Designing a minibinder against the ribonuclease P protein component

The target is the ribonuclease P protein component from Clostridia.

Target sequence: MSESKHPLALGRKYSLGSNRQHQYVYRKGKSFPGRHLVLIYLKGRDLRLGVSASSKVGNAVVRNRIRRYMREDFRHVKNQLKCGRYILLARTSAPEAGHQALTRDLRAVLERAKLFRDS

Starting binder sequence: DDEGRAFPKFPELIVAEVDEAMEERRKGKIKSKKAMREVVWRRLEKYARKNGRSKALAKFADVLKRFLNTLVQ

Every structure and binding effect described here is a computational prediction, not a measurement.

Trial 1 makes the binder swaps Arg5Leu, Glu12Tyr and Leu71Ala, and predicted affinity falls sharply. In helix 1, Tyr12 still lies against target Ser52 and Ser54 but lacks the glutamate's hydrogen bond to the backbone of target Ala53. In helix 3, Ala71 is too short to cover target Pro33 and Val38 as leucine does. Either loss could matter, while loop position 5 only grazes the target. The starting design remains the current lead.

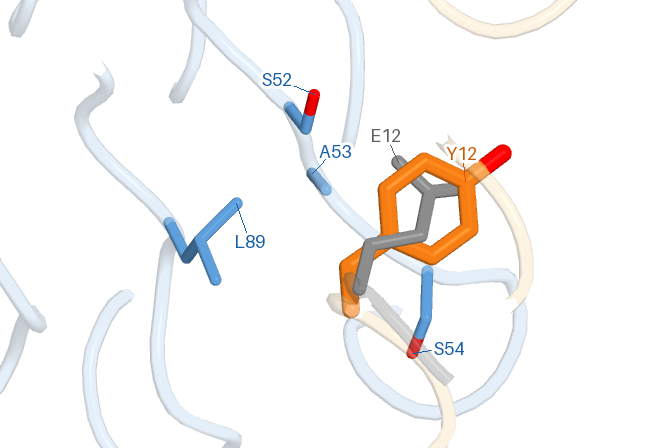
Glu12Tyr beside target Ser52, Ala53, Ser54 and Leu89, with the old side chain gray, the new one orange and target residues blue. Here and below, any dashes link polar atoms that lie close in one sampled model; a bond that most other predictions lack is treated as absent in the text.

Trial 2 combines Asp1Val, Pro11Thr, Glu12Asp and Phe67Trp, which are predicted to weaken binding. Position 1 makes no stable contact, and Thr11 in helix 1 adds a hydrogen bond to target Tyr26. The shorter Asp12 bonds to target Ser52 instead of the Ala53 backbone, and Trp67 in helix 3 bonds to target Ser31 but leaves Ile40. The new bonds apparently do not repay those losses.

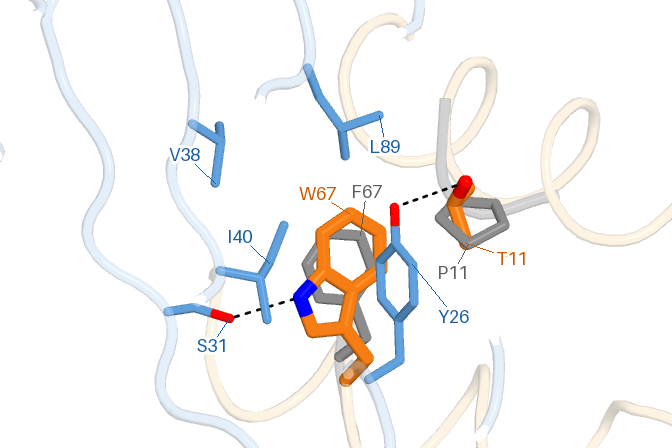
Phe67Trp and Pro11Thr with target Tyr26, Ser31, Val38, Ile40 and Leu89.

Trial 3 puts Glu12Tyr, Val15Asp, Glu17Asp and Asp19Ser into helix 1, and the calculation strongly disfavors them. No reliable pose emerges, so only the old contacts offer clues. Val15 sits against target Val38, Leu89 and Arg91, a largely nonpolar spot likely to resist a charge. Glu17 and Asp19 form salt bridges with target Lys56 and Arg91, respectively, and serine cannot supply that charge.

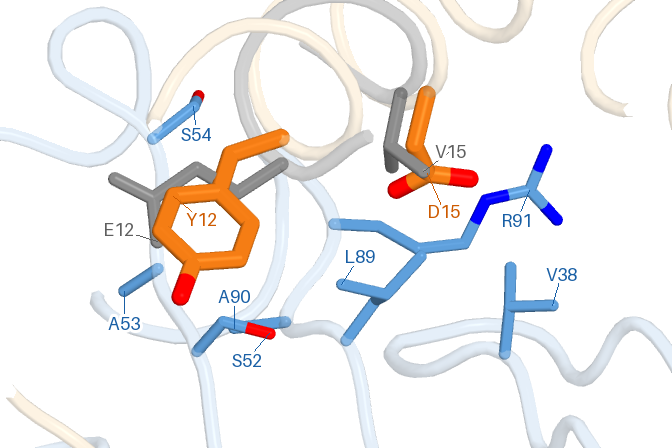
Glu12Tyr and Val15Asp with target Val38, Ser52, Ala53, Ser54, Leu89 and Arg91.

With Asp19Asn and Leu71Tyr in trial 4, computed binding goes far down, and the pose is again uncertain. Asp19 pairs with target Arg91 and hydrogen bonds to both the side chain and backbone of target Thr92. Asparagine keeps its shape but loses its charge, while tyrosine may be too bulky for the spot Leu71 fills.

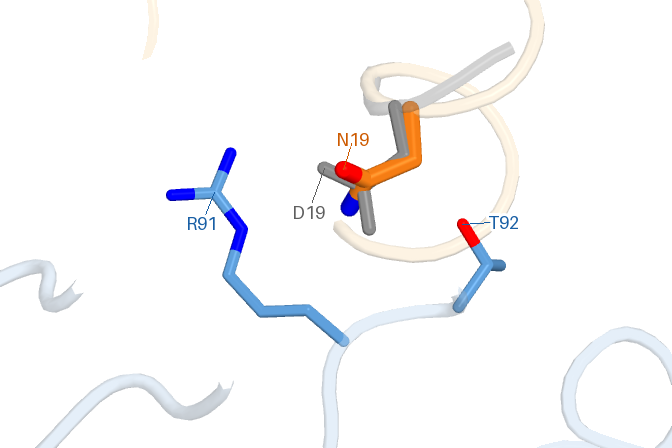
Asp19Asn, overlaid on the earlier design's pose, with target Arg91 and Thr92.

Trial 5 introduces Phe7Arg and Asn69Glu, and predicted affinity rises. In the opening loop, Phe7 lies against target His22, Gln23 and Tyr26, whereas Arg7 lies against Asn19 and His22, a polar setting that may suit it. Position 69 in helix 3 has no lasting contact either way, and binder Glu12 gains contact with target Leu89. Neither swap can be credited alone, and both enter the current lead.

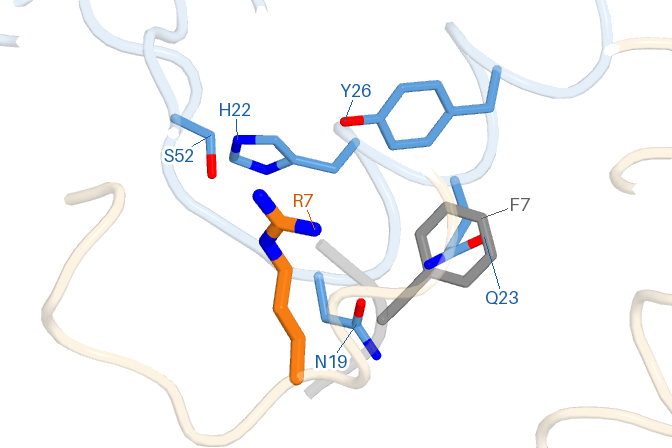
Phe7Arg with target Asn19, His22, Gln23 and Tyr26.

In trial 6, Gly4Glu, Ile14Met and Arg66His are predicted to be very damaging. Positions 4 and 14 stay off the target, and helix 3 loses only the light touch of Arg66 on target Arg27. Binder Leu13 and Glu17 also stop packing against target Lys56, but these changes hardly explain so large a drop.

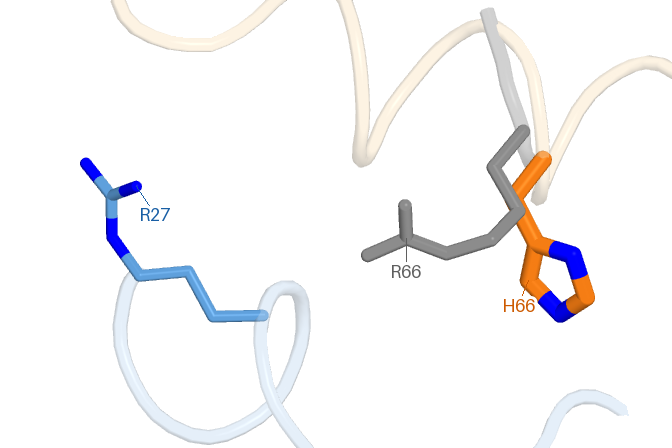
Arg66His beside target Arg27.

Trial 7 brings Ala6Glu, Pro8Glu, Met22Glu and Phe67His, a set predicted to strengthen binding. The pose shifts. Where Pro8 has no stable contact in the current lead, Glu8 reaches from the loop to hydrogen bond with target Ser54 and Ser55. His67 gives up the phenylalanine's contacts with target Val38 and Leu89, keeps Ile40, and bonds to Ser31 and the Tyr26 backbone. Glu6 and Glu22 make no steady contact, though their charge may complement this basic target. All four swaps are carried forward.

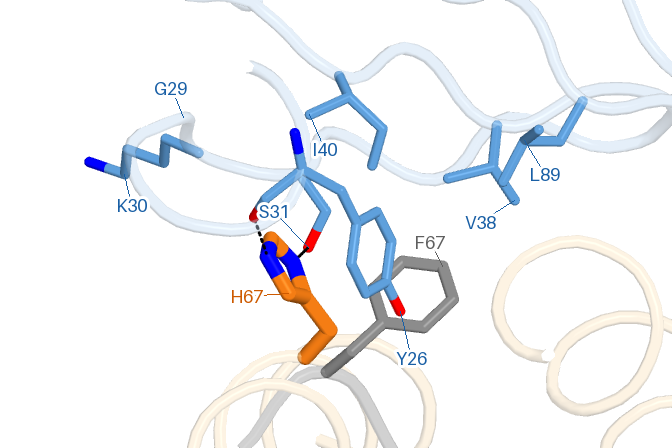
Phe67His with target Tyr26, Lys30, Ser31, Val38, Ile40 and Leu89.

Predicted affinity falls steeply with Lys9Pro, Phe60His and Leu64Ser in trial 8. Pro9 in the loop now meets target Tyr26, but in helix 3 His60 leaves that ring and Ser64 replaces leucine's packing on it with a hydrogen bond. Binder Glu8 also loses its bond to target Ser54. Less nonpolar cover for the tyrosine is one plausible cost.

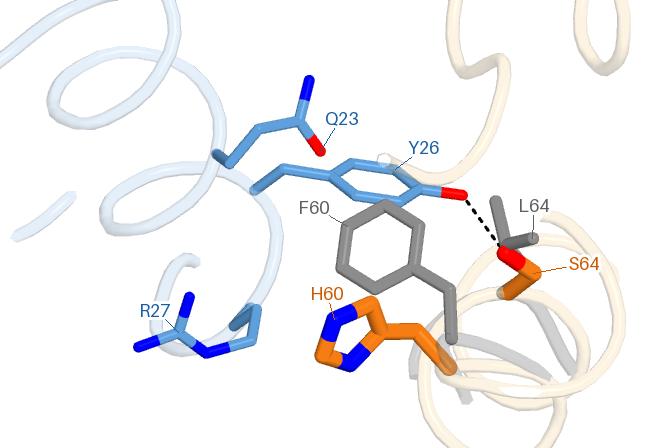
Phe60His and Leu64Ser with target Gln23, Tyr26 and Arg27.

Trial 9 places Leu13Tyr and Glu20Tyr in helix 1, and computed binding goes down. Tyr13 touches target Lys56 as leucine does, but Tyr20 loses the glutamate's salt bridge to it and makes no replacement contact. Binder residues 63, 64 and 67 also stop packing on target Tyr26, so the cost may extend into helix 3.

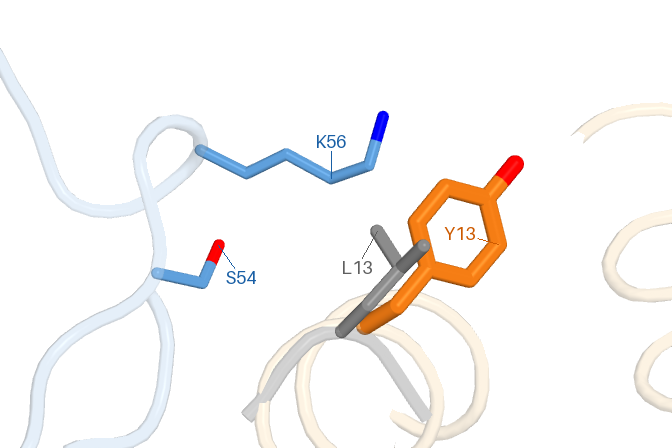
Leu13Tyr with target Ser54 and Lys56.

Trial 10, with Lys9Met, Val18Ile and Leu71Phe, is heavily disfavored by the calculation. Met9 spreads over target Asn19, His22, Gln23 and Tyr26, and position 18 still only brushes target Arg91. Phe71 moves from target Pro33 to Ser31, while binder Glu8 and Glu12 lose contacts with target Ser54. The added nonpolar bulk seems to disturb the existing fit.

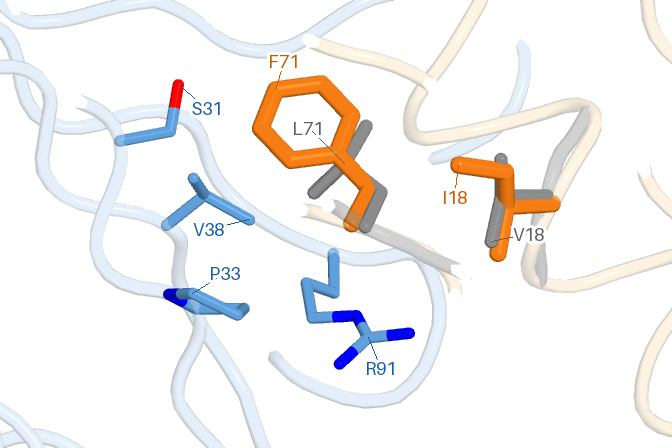
Leu71Phe and Val18Ile with target Ser31, Pro33, Val38 and Arg91.

Trial 11 changes helix 3 with Lys55Gly, Phe60Gln and Val63Thr, and the result is predicted to be advantageous. Thr63, similar in shape to valine, stays against target Tyr26 and Arg27. Gln60 gives up the phenylalanine's contacts with both, and position 55 remains off the interface. The contacts do not explain the gain, though removing a lysine may ease repulsion from the basic target. This variant becomes the current lead.

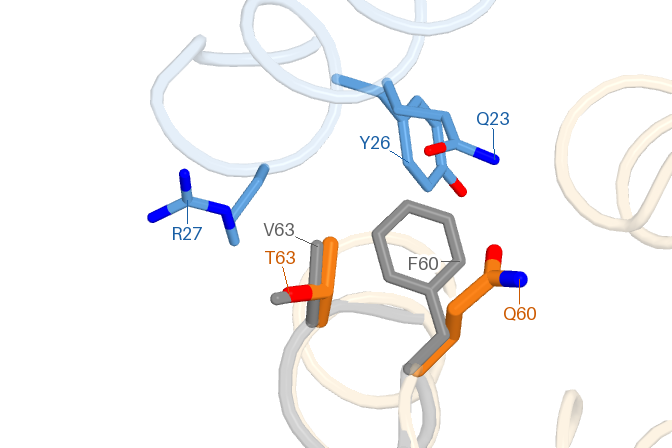
Val63Thr and Phe60Gln with target Gln23, Tyr26 and Arg27.

Pro11Ala and Ile14Met, in trial 12, lower predicted affinity. Ala11 still touches target Tyr26, while Met14, also in helix 1, loses isoleucine's faint contact with it. Binder Leu64 comes off that ring too, and Glu12 and Glu20 lose packing on target Ala53 and Lys56, respectively. Proline's rigidity may help seat the helix.

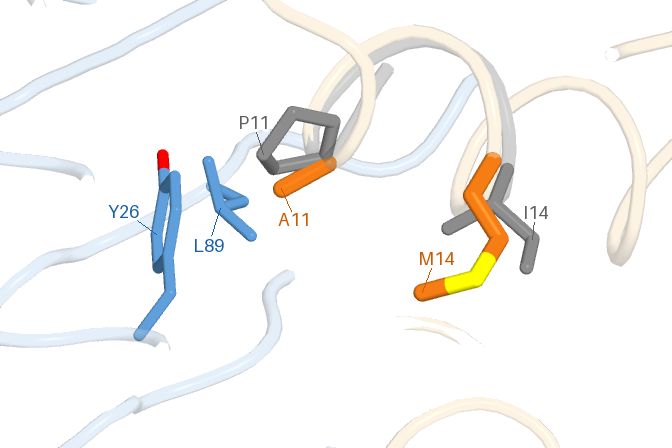
Pro11Ala and Ile14Met with target Tyr26 and Leu89.

Trial 13 tries Glu8Trp, Ala16Pro and Arg66Gln, which are predicted to weaken binding greatly. In a shifted pose, Trp8 lies against target Gln23 and Tyr26, abandoning the glutamate's bonds to Ser54 and Ser55. Gln66 loses the hydrogen bonds that Arg66 now makes to the backbone of target Arg27 and Gly29. Pro16 still touches target Lys56 but probably strains helix 1.

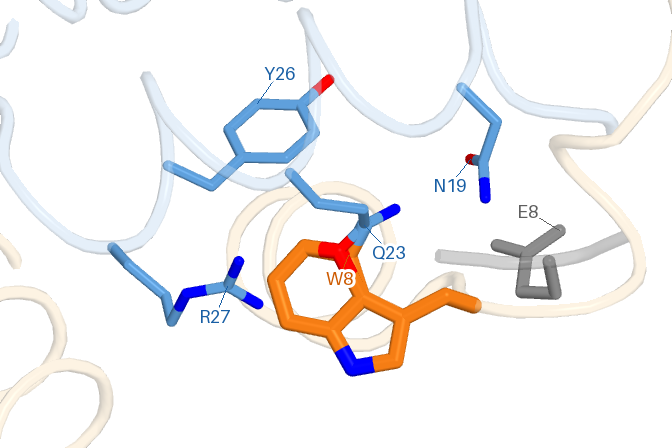
Glu8Trp, with the old binder overlaid on the new pose, beside target Asn19, Gln23, Tyr26 and Arg27.

Trial 14 joins Glu12Asp, Leu13Ile, Arg66Ser and Leu71Tyr, and computed binding drops a long way. Asp12 bonds to target Ser52 but no longer reaches Ala53 or Leu89. Ile13 leaves target Lys56, Ser66 makes none of the arginine's backbone bonds, and Tyr71 trades target Pro33 for Ser31. Both helices lose contacts, so no single swap can be blamed.

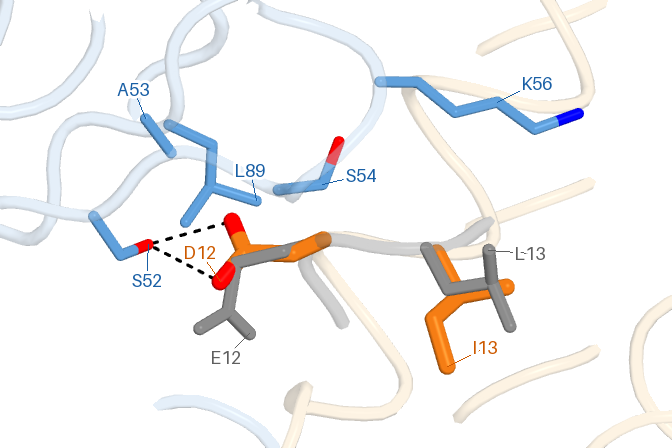
Glu12Asp and Leu13Ile with target Ser52, Ala53, Ser54, Lys56 and Leu89.

In trial 15, Asp19Glu, Leu64Ile and Leu71His are strongly disfavored by the calculation, which yields no trustworthy pose. Glutamate keeps the charge but may be too long for the aspartate's bonds to target Arg91 and Thr92. The other swaps alter the leucines resting on target Tyr26 and on Pro33 and Val38.

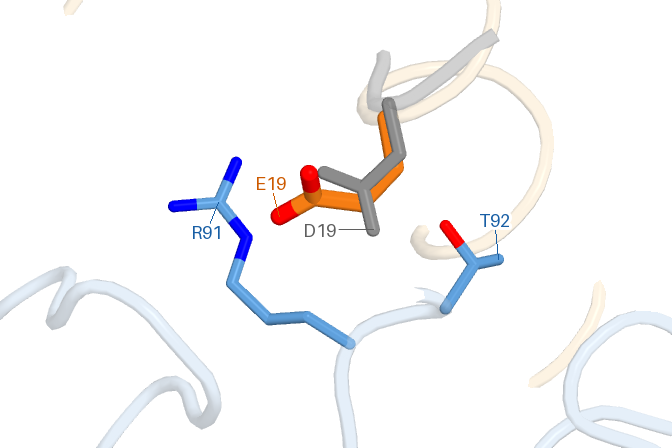
Asp19Glu, overlaid on the earlier design's pose, with target Arg91 and Thr92.

Trial 16 applies Glu6Ile, Asp19Gln, Leu64Phe and Arg66Asn, and predicted affinity falls markedly. Gln19 finds hydrogen bonds to target Arg35, Thr92 and Ser93 but has no salt bridge to Arg91. Phe64 and Asn66 lose their predecessors' contacts, and position 6 still has none. Neutral bonds apparently cannot offset the combined losses.

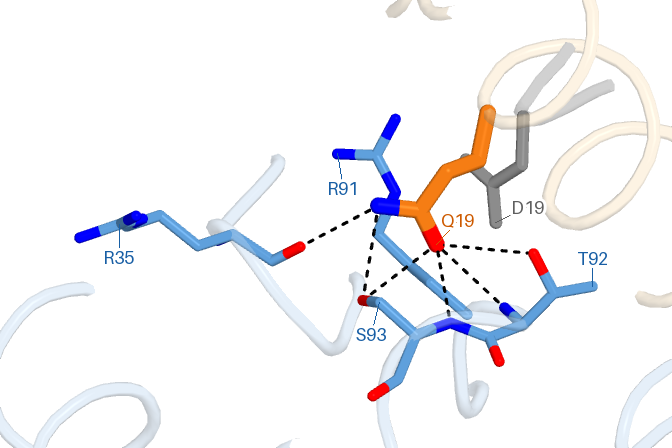
Asp19Gln with target Arg35, Arg91, Thr92 and Ser93.

The best design overall comes from trial 11 and carries the swaps of trials 5, 7 and 11. Its modelled interface is confident, and its predicted binding is far better than the starting design's.

Final binder sequence: DDEGREREKFPELIVAEVDEAEEERRKGKIKSKKAMREVVWRRLEKYARKNGRSGALAKQADTLKRHLETLVQ

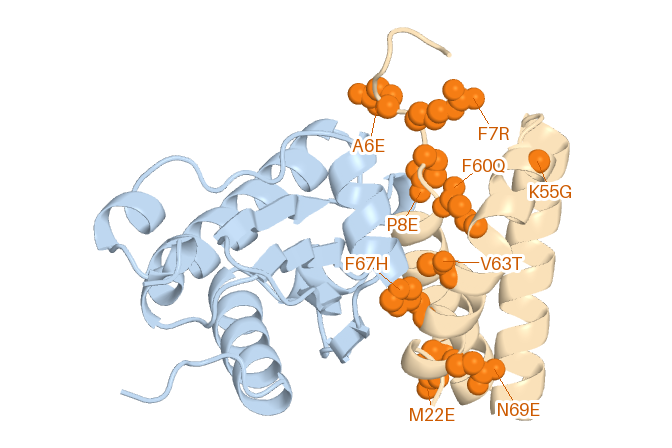
The final complex, with the target pale blue, the binder pale orange and side chains that differ from the start as orange spheres.

Because swaps always come in groups, what the predictions favor at each position is an inference. In the loop and helix 1, they favor acidic side chains of the right length: Glu8 at target Ser54 and Ser55, Glu12 along target Ser52 to Ser54, Asp19 at target Arg91 and Thr92, and Glu17 and Glu20 at target Lys56. They also favor keeping nonpolar Val15 against target Val38 and Leu89, Pro11 against target Tyr26, and Leu13 and Ala16 against target Lys56.

In helix 3, they favor Thr63 and Leu64 on target Tyr26, the long Arg66 reaching the target backbone, His67 bonding to target Ser31, and Leu71 on target Pro33 and Val38. Position 60 needs no aromatic ring. The predictions argue against replacing Asp19 or Leu71, shortening Glu12 or Arg66, putting proline in the middle of helix 1, and trading the acidic contacts for bulky aromatics.